The target is a bacterial VapC family toxin, the ribonuclease partner in a type II toxin-antitoxin system. The binder is a nanobody, numbered sequentially along its chain rather than by an antibody scheme.

Target sequence: MRILLDTHIVLWALADSPRLSARAREVLTDPANDCWVSSGSVWEIVIKVALGKHHLGFPLAQLEAAIAEAGFQSLDVTMRHALAVEYVKTPHADPFDRLLLAQCEVETLRLLTTDKSLSQLHVALAC

Starting nanobody: QVQLVESGGGLVQAGGTLKLSCAASGSTSSIFLMAWYRQAPGKQRELVASIILGRIISYADSVKGRFTISKDNAENTLYLRMNSLKPEDTAVYYCKARSNIGGTNYSYWGQGTQVTVSS

In silico complex, binder last:
């Protein structure tokens, strides 16, 4: 299955956080799954670190390498992805979540998320 | 290129214990995931346990509480400690590794080791 990771899932997986649920661990560790990280999530992480709202536990400059070492594939945000945000049916979601949903639609991915408001969507994999 | 060699299989009585090993060689620094699979006669190969980054672990429901996966990063060796073995655990056990090289994921399989659990 081709899976796009929610920004929190990325952070928790890289840190081996206890916040990472048993379901999320099953999805991430299933060798049949290909897991992707959006550059939009990377940008969200950069913002949160700059605002003092998150501690990575390692230098931010190492984030791209840490993502690759975890076997997560990188997904760039394209013009097509940005325009597709207009058609996301959950206008209340924050801009980063709406971008991830748009990328899932364009790239045919399932979104792994803990957000209850998003997990009701058929594109979402609740964890 | 990664090569995987399983060992530690054998014949054991029900309730017994075995420890499987999978030695990885070659380009091992790029390995991000290792897993154990098994294939019983006439059945499809099934995932038993997996580990990412040497620490994020999951198990199949049928083996939870009985089997323990671990990895020795210094030796590049994956282990499966199997306790309370049952006849239904009889299978060929395979090691799998996935690596990331230049943003591309690759998969590698070992040749397998036979585990036979007698009643």
């Amino acid at each position: 299955m081709r899976i796009l990771l929610d920004t929190h899932i990325v952070l928790w997986a890289l840190a081996d956080s206890p916040r990472l649920s048993a379901r999320a661990r099953e999805v991430l560790t299933d060798p049949a799954n290909d897991c992707w990280v959006s550059s939009g999530s990377v940008w969200e992480i950069v913002i949160k670190v700059a605002l003092g709202k998150h501690h990575l536990g390692f230098p931010l400059a190492q984030l791209e390498a840490a993502i690759a070492e975890a076997g997560f594939q990188s997904l760039d945000v394209t013009m097509r992805h940005a325009l597709a945000v207009e058609y996301v049916k959950t206008p209340h979601a924050d801009p980063f979540d709406r971008l991830l949903l748009a990328q899932c639609e364009v790239e045919t991915l399932r979104l792994l998320t803990t957000d209850k408001s998003l997990s009701q969507l058929h594109v979402a994999l609740a964890c | 290129q990664v090569q995987l060699v399983e060992s530690g299989g054998g014949l054991v009585q029900a309730g017994g214990t075995l420890k499987l090993s999978c030695a990885a060689s070659g380009s091992t620094s790029s390995i991000f995931l290792m897993a154990w699979y098994r294939q019983a006669p006439g059945k499809q190969r099934e995932l038993v346990a997996s580990i990412i980054l040497g620490r994020i672990i999951s198990y199949a429901d049928s083996v939870k509480g009985r089997f323990t996966i671990s990895k020795d990063n210094a030796e590049n060796t994956l282990y499966l400690r199997m306790n309370s073995l049952k006849p239904e655990d009889t299978a060929v056990y395979y090691c799998k590794a996935r690596s990331n090289i230049g943003g591309t994921n690759y998969s590698y399989w070992g040749q397998g080791t036979q585990v036979t659990v007698s009643s």

The target site includes helix residues such as R25, E26, L28, T29, E69 and A70, loop residues such as D30, P31, G71 and F72, and strand residues such as D34 and Q73. Every structure here is modelled, and every verdict on binding is a prediction drawn from the model, not a measurement. Each design mutates the working design, the best so far, which is initially the starting nanobody.

## Design 1: L33W and S58A

The L33W and S58A changes seem to hurt predicted binding. They enlarge a CDR1 side chain and remove a CDR2 hydroxyl. Neither the starting nanobody nor this variant docks convincingly, so contacts cannot explain the decline.

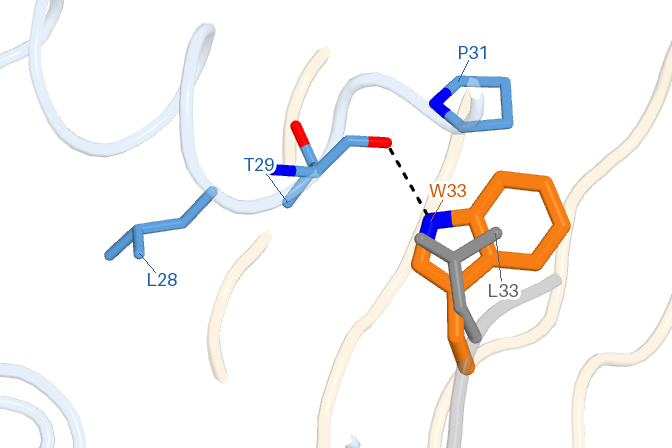
L33W near target L28, T29 and P31, with the old side chain gray, the new one orange and target residues blue. Dashes in these pictures mark polar contacts in a single prediction; some don't hold up in repeat predictions, and the text doesn't count them.

## Design 2: S58Y

As a variant of the working design, S58Y is predicted to be a weaker binder. The large aromatic side chain in CDR2 leaves the docking uncertain, with no contacts to interpret.

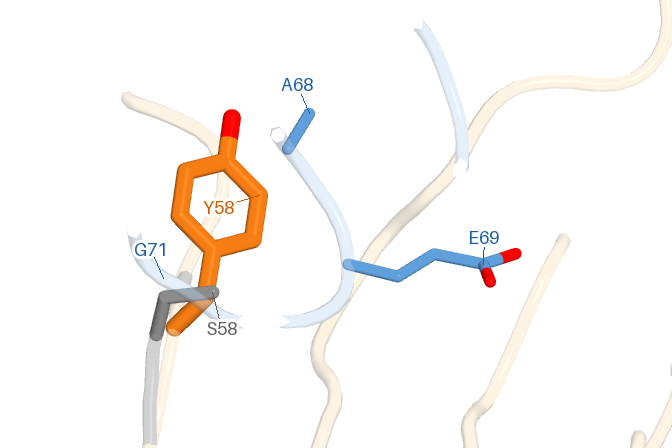
S58Y near target A68, E69 and G71, with the old binder overlaid on the new pose.

## Design 3: A35L and S50R

It seems from the model that the A35L, S50R variant binds less strongly than the working design. Small residues in CDR1 and CDR2 grow, one gaining a positive charge, and no dependable pose emerges.

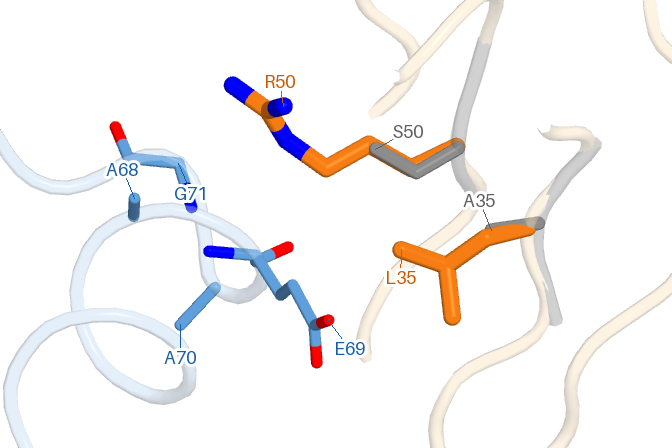
A35L and S50R near target A68 to G71, with the old binder overlaid on the new pose.

## Design 4: L53H and N105Y

The L53H and N105Y changes appear to lower predicted affinity. They add rings to CDR2 and CDR3, but the placement remains unresolved and neither can be blamed individually.

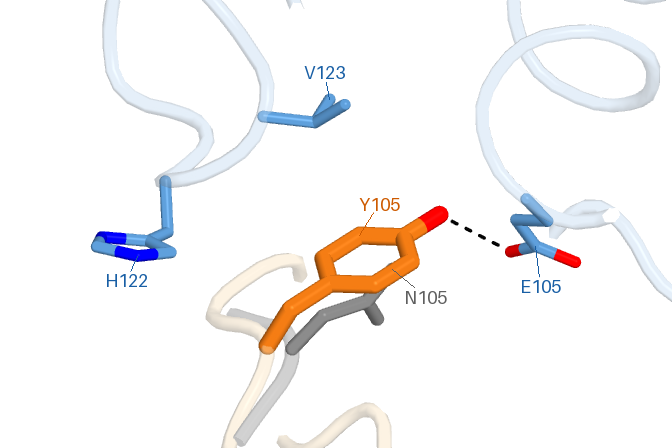
N105Y near target E105, H122 and V123, with the old binder overlaid on the new pose.

## Design 5: A35T and S50N

With A35T and S50N, the nanobody is expected to be a weaker binder. These modest polar enlargements also give no reliable interface, so the starting sequence remains the working design.

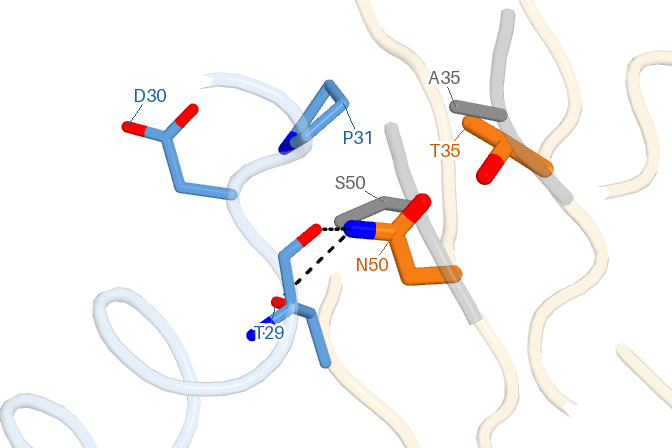
A35T and S50N near target T29, D30 and P31.

## Design 6: L53S and R55G

The L53S, R55G variant is predicted to bind more strongly than the working design, and a credible pose appears. In CDR2, S53 grazes target E69, while G55 makes no consistent contact. Because the new residues touch so little, the benefit may come from removing obstructive bulk or freeing the loop. Both mutations are carried forward, with their contributions unseparated.

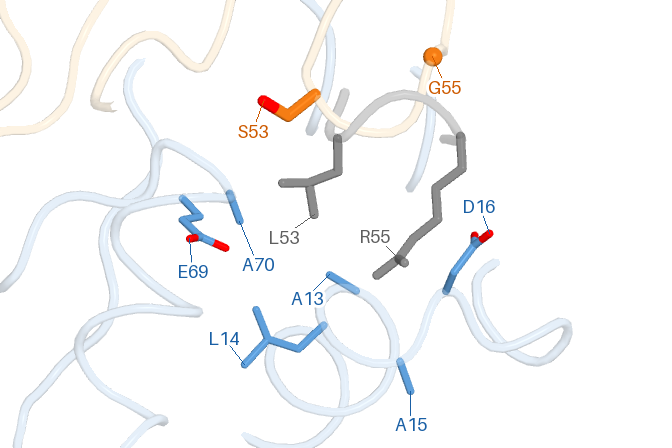
L53S and R55G near target A13 to D16, E69 and A70.

## Design 7: S50D and G103I

The S50D and G103I changes seem to hurt predicted binding badly. Beforehand, S50 brushes target P31, and G103 in CDR3 makes a backbone-to-backbone hydrogen bond with target S74. Afterwards, the pose is no longer trustworthy. A branched isoleucine may disrupt that close backbone approach, or aspartate may sit poorly near acidic target D30.

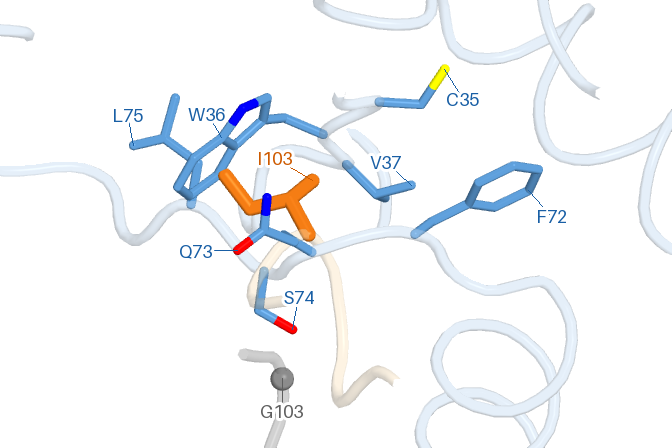
G103I near target C35 to V37 and F72 to L75, with the variant overlaid on the earlier pose.

## Design 8: N100R

As a variant of the working design, N100R is predicted to be a far stronger binder. In CDR3, the asparagine lies against target A68 and hydrogen-bonds to the backbone of target F72. The arginine instead bonds to the backbone of target G71 and rests along target Q73, displacing binder N105 from both partners.

CDR2 also engages: S53 bonds to the backbone of target E69, I56 meets target A13, and S58 meets target E26. The longer side chain may let the whole nanobody seat better. N100R is kept.

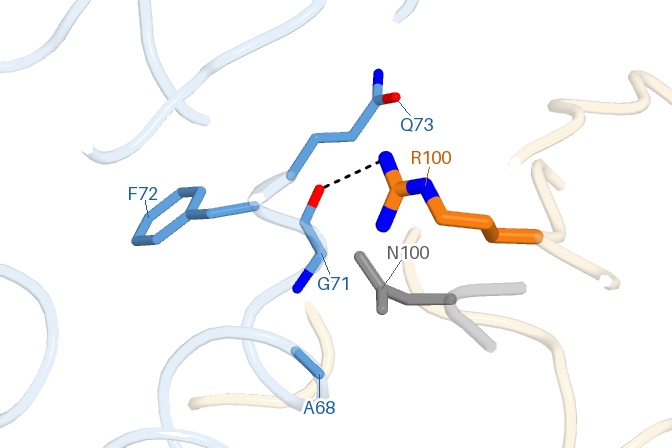
N100R near target A68, G71, F72 and Q73.

## Design 9: S58G

It seems that the S58G variant has lower predicted affinity than the working design. Serine sits against target E26 and hydrogen-bonds to target T29, whereas glycine only skims that threonine. Binder L33 also loses its contact with target T29. The small hydroxyl probably helps secure this helix.

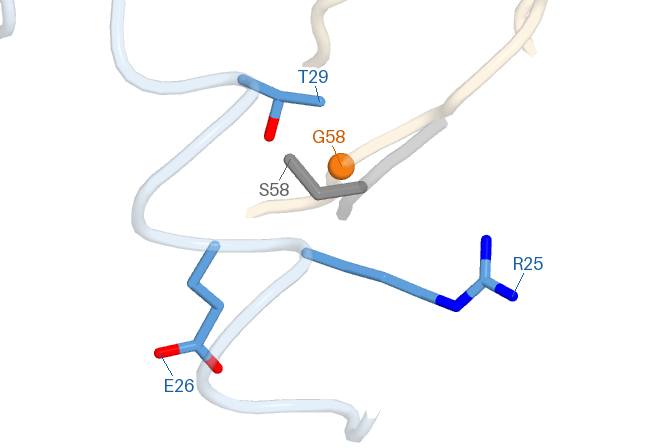
S58G near target R25, E26 and T29.

## Design 10: F32D

The F32D change seems to hurt greatly in the model. Both CDR1 residues contact target G71, so the clearer losses lie elsewhere. Binder R98 loses its packing against target P31 and its salt bridge to target D34, and binder N105 loses its hydrogen bond to the same aspartate. Binder R100 picks up a salt bridge to target D34, evidently without compensating. Replacing the ring with a negative charge may rearrange the CDR3 arginines.

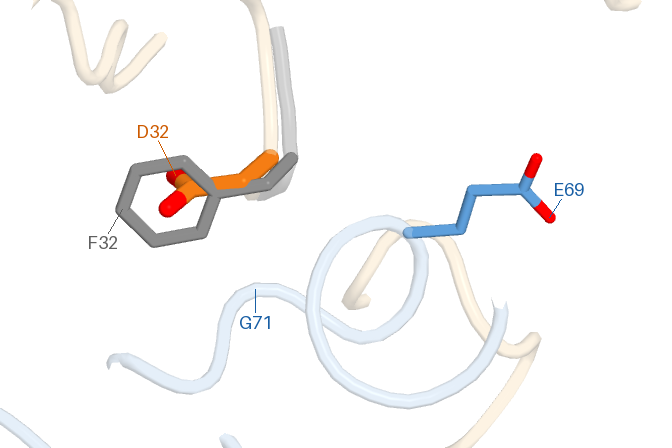
F32D near target E69 and G71.

## Design 11: I52R and S53H

Carrying I52R and S53H, the nanobody is predicted to be a stronger binder. In CDR2, I52 simply leans on target T29. R52 reaches the backbones of target L28 and A70 with hydrogen bonds and lies against target F72, a natural role for a long side chain with several donors. H53 keeps serine's bond to the backbone of target E69 and adds packing against that residue. The pair joins the working design and shares the credit.

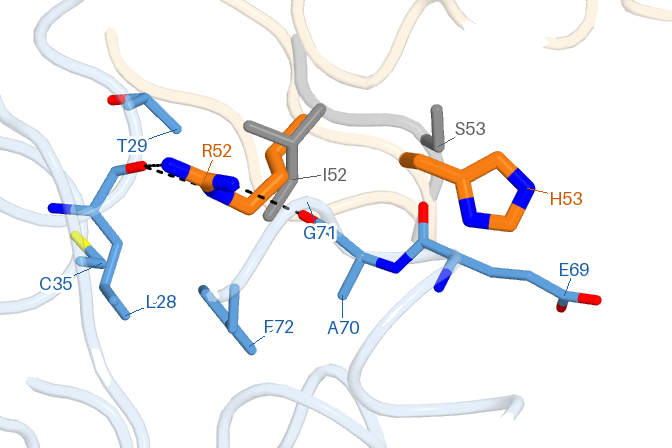
I52R and S53H near target L28, T29, C35 and E69 to F72.

## Design 12: L33Y

The L33Y variant is expected to bind far less strongly than the working design. Leucine nestles against target T29 and P31, while tyrosine leaves no convincing pose. The space probably cannot take a large ring, which is consistent with the earlier design containing L33W.

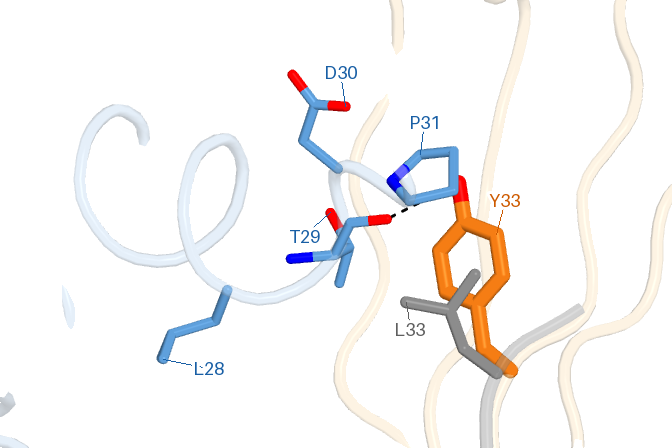
L33Y near target L28 to P31.

## Design 13: I57Y and R100L

The I57Y and R100L changes appear to damage predicted binding severely, and the nanobody docks differently. In CDR2, I57 lightly touches target R25 and T29, but Y57 has no lasting partner. R100 lies along target Q73, whereas L100 merely grazes target A15. Given design 8, losing the arginine is a plausible cause, though the tyrosine may contribute.

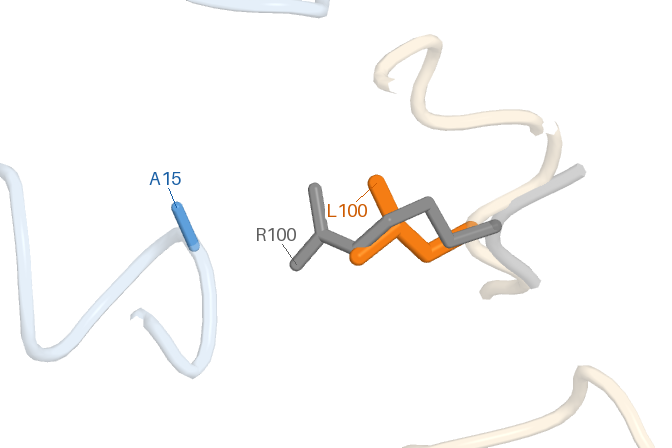
R100L near target A15, with the old binder overlaid on the new pose.

## Design 14: F32L and S58N

As a variant of the working design, the F32L, S58N pair is a much weaker binder by prediction. F32 had covered target G71, and S58 had touched target E26 and bonded to target T29. Now the docking is uncertain. Both positions have proved sensitive individually, so either mutation could be responsible.

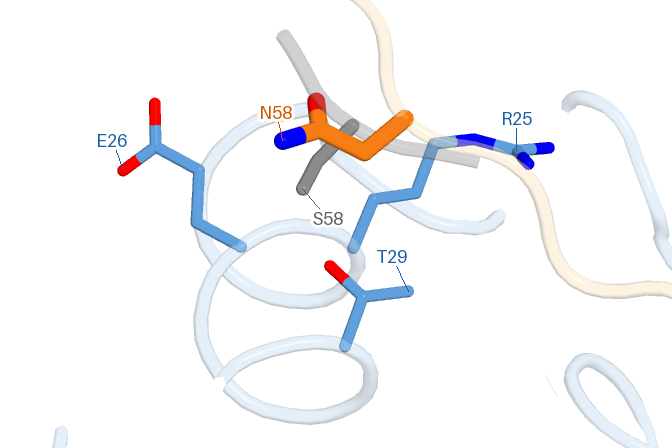
S58N near target R25, E26 and T29.

## Design 15: A35T

It seems that the A35T variant binds about as strongly as the working design in the model. Threonine turns alanine's slight touch on target P31 into firmer packing. Binder H53, I56 and R100 gain contacts with target A70, L28 and G71 respectively, but H53 loses its bond to the backbone of target E69. These shifts may cancel, and A35 stays.

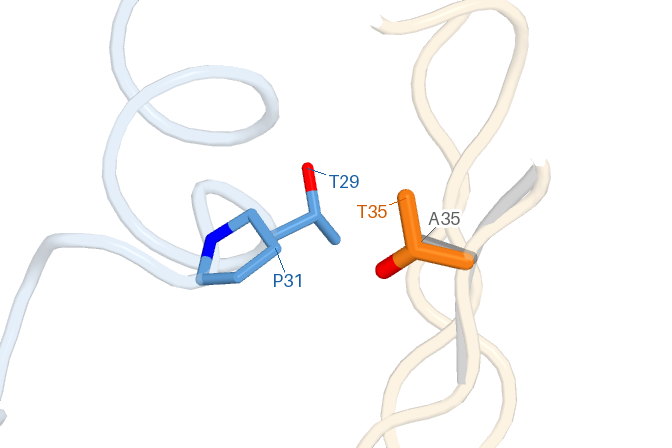
A35T near target T29 and P31.

## Design 16: S50G

The S50G change seems to help predicted binding. Serine presses on target T29 and hydrogen-bonds to its backbone, while glycine scarcely reaches it. Binder H53 and R98 also lose bonds to the backbones of target E69 and N33. In exchange, binder A35 settles against target P31, framework L47 against target D30, and H53 against target A70. Removing the side chain may let the surfaces fit more closely, consistent with the poorer designs containing arginine, asparagine or aspartate here. S50G is kept.

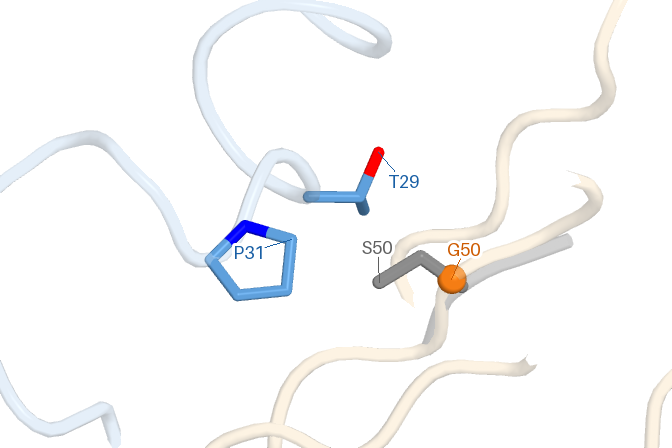
S50G near target T29 and P31.

## What the target wants

Design 16 is the best overall. It carries S50G, I52R, L53H, R55G and N100R, docks confidently, and is predicted to bind far more strongly than the starting nanobody.

Final nanobody: QVQLVESGGGLVQAGGTLKLSCAASGSTSSIFLMAWYRQAPGKQRELVAGIRHGGIISYADSVKGRFTISKDNAENTLYLRMNSLKPEDTAVYYCKARSRIGGTNYSYWGQGTQVTVSS

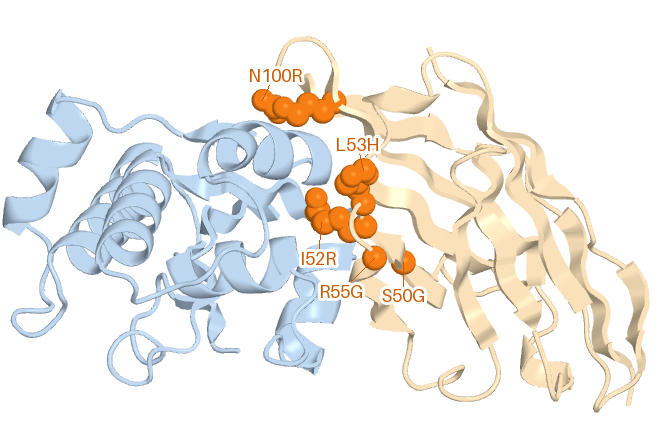
The final complex, with the target pale blue, the binder pale orange and side chains that differ from the start as orange spheres.

The predictions favor a snug enclosure of target P31 by binder L33, A35, Y37, L47, K96 and R98, with glycine at binder position 50 apparently leaving room. Along the neighboring target helix, they favor a small hydroxyl at binder position 58 to bond with target T29, while hydrophobic I56 covers target A13, L20, R25, L28 and T29.

Around target E69 to Q73, the favored binder residues are aromatic F32, the R52 and H53 pair, and long R100, with arginine at 52 supplying donors to the target backbone. Target D34 is met by a salt bridge from binder R98 and a hydrogen bond from N105. Binder D61 remains near like-charged target E26, an untested possible liability.

The predictions disfavor large rings at binder position 33, an acid at 32, replacing S58 and, less certainly because those mutations came in pairs, enlarging position 50 or giving up R100.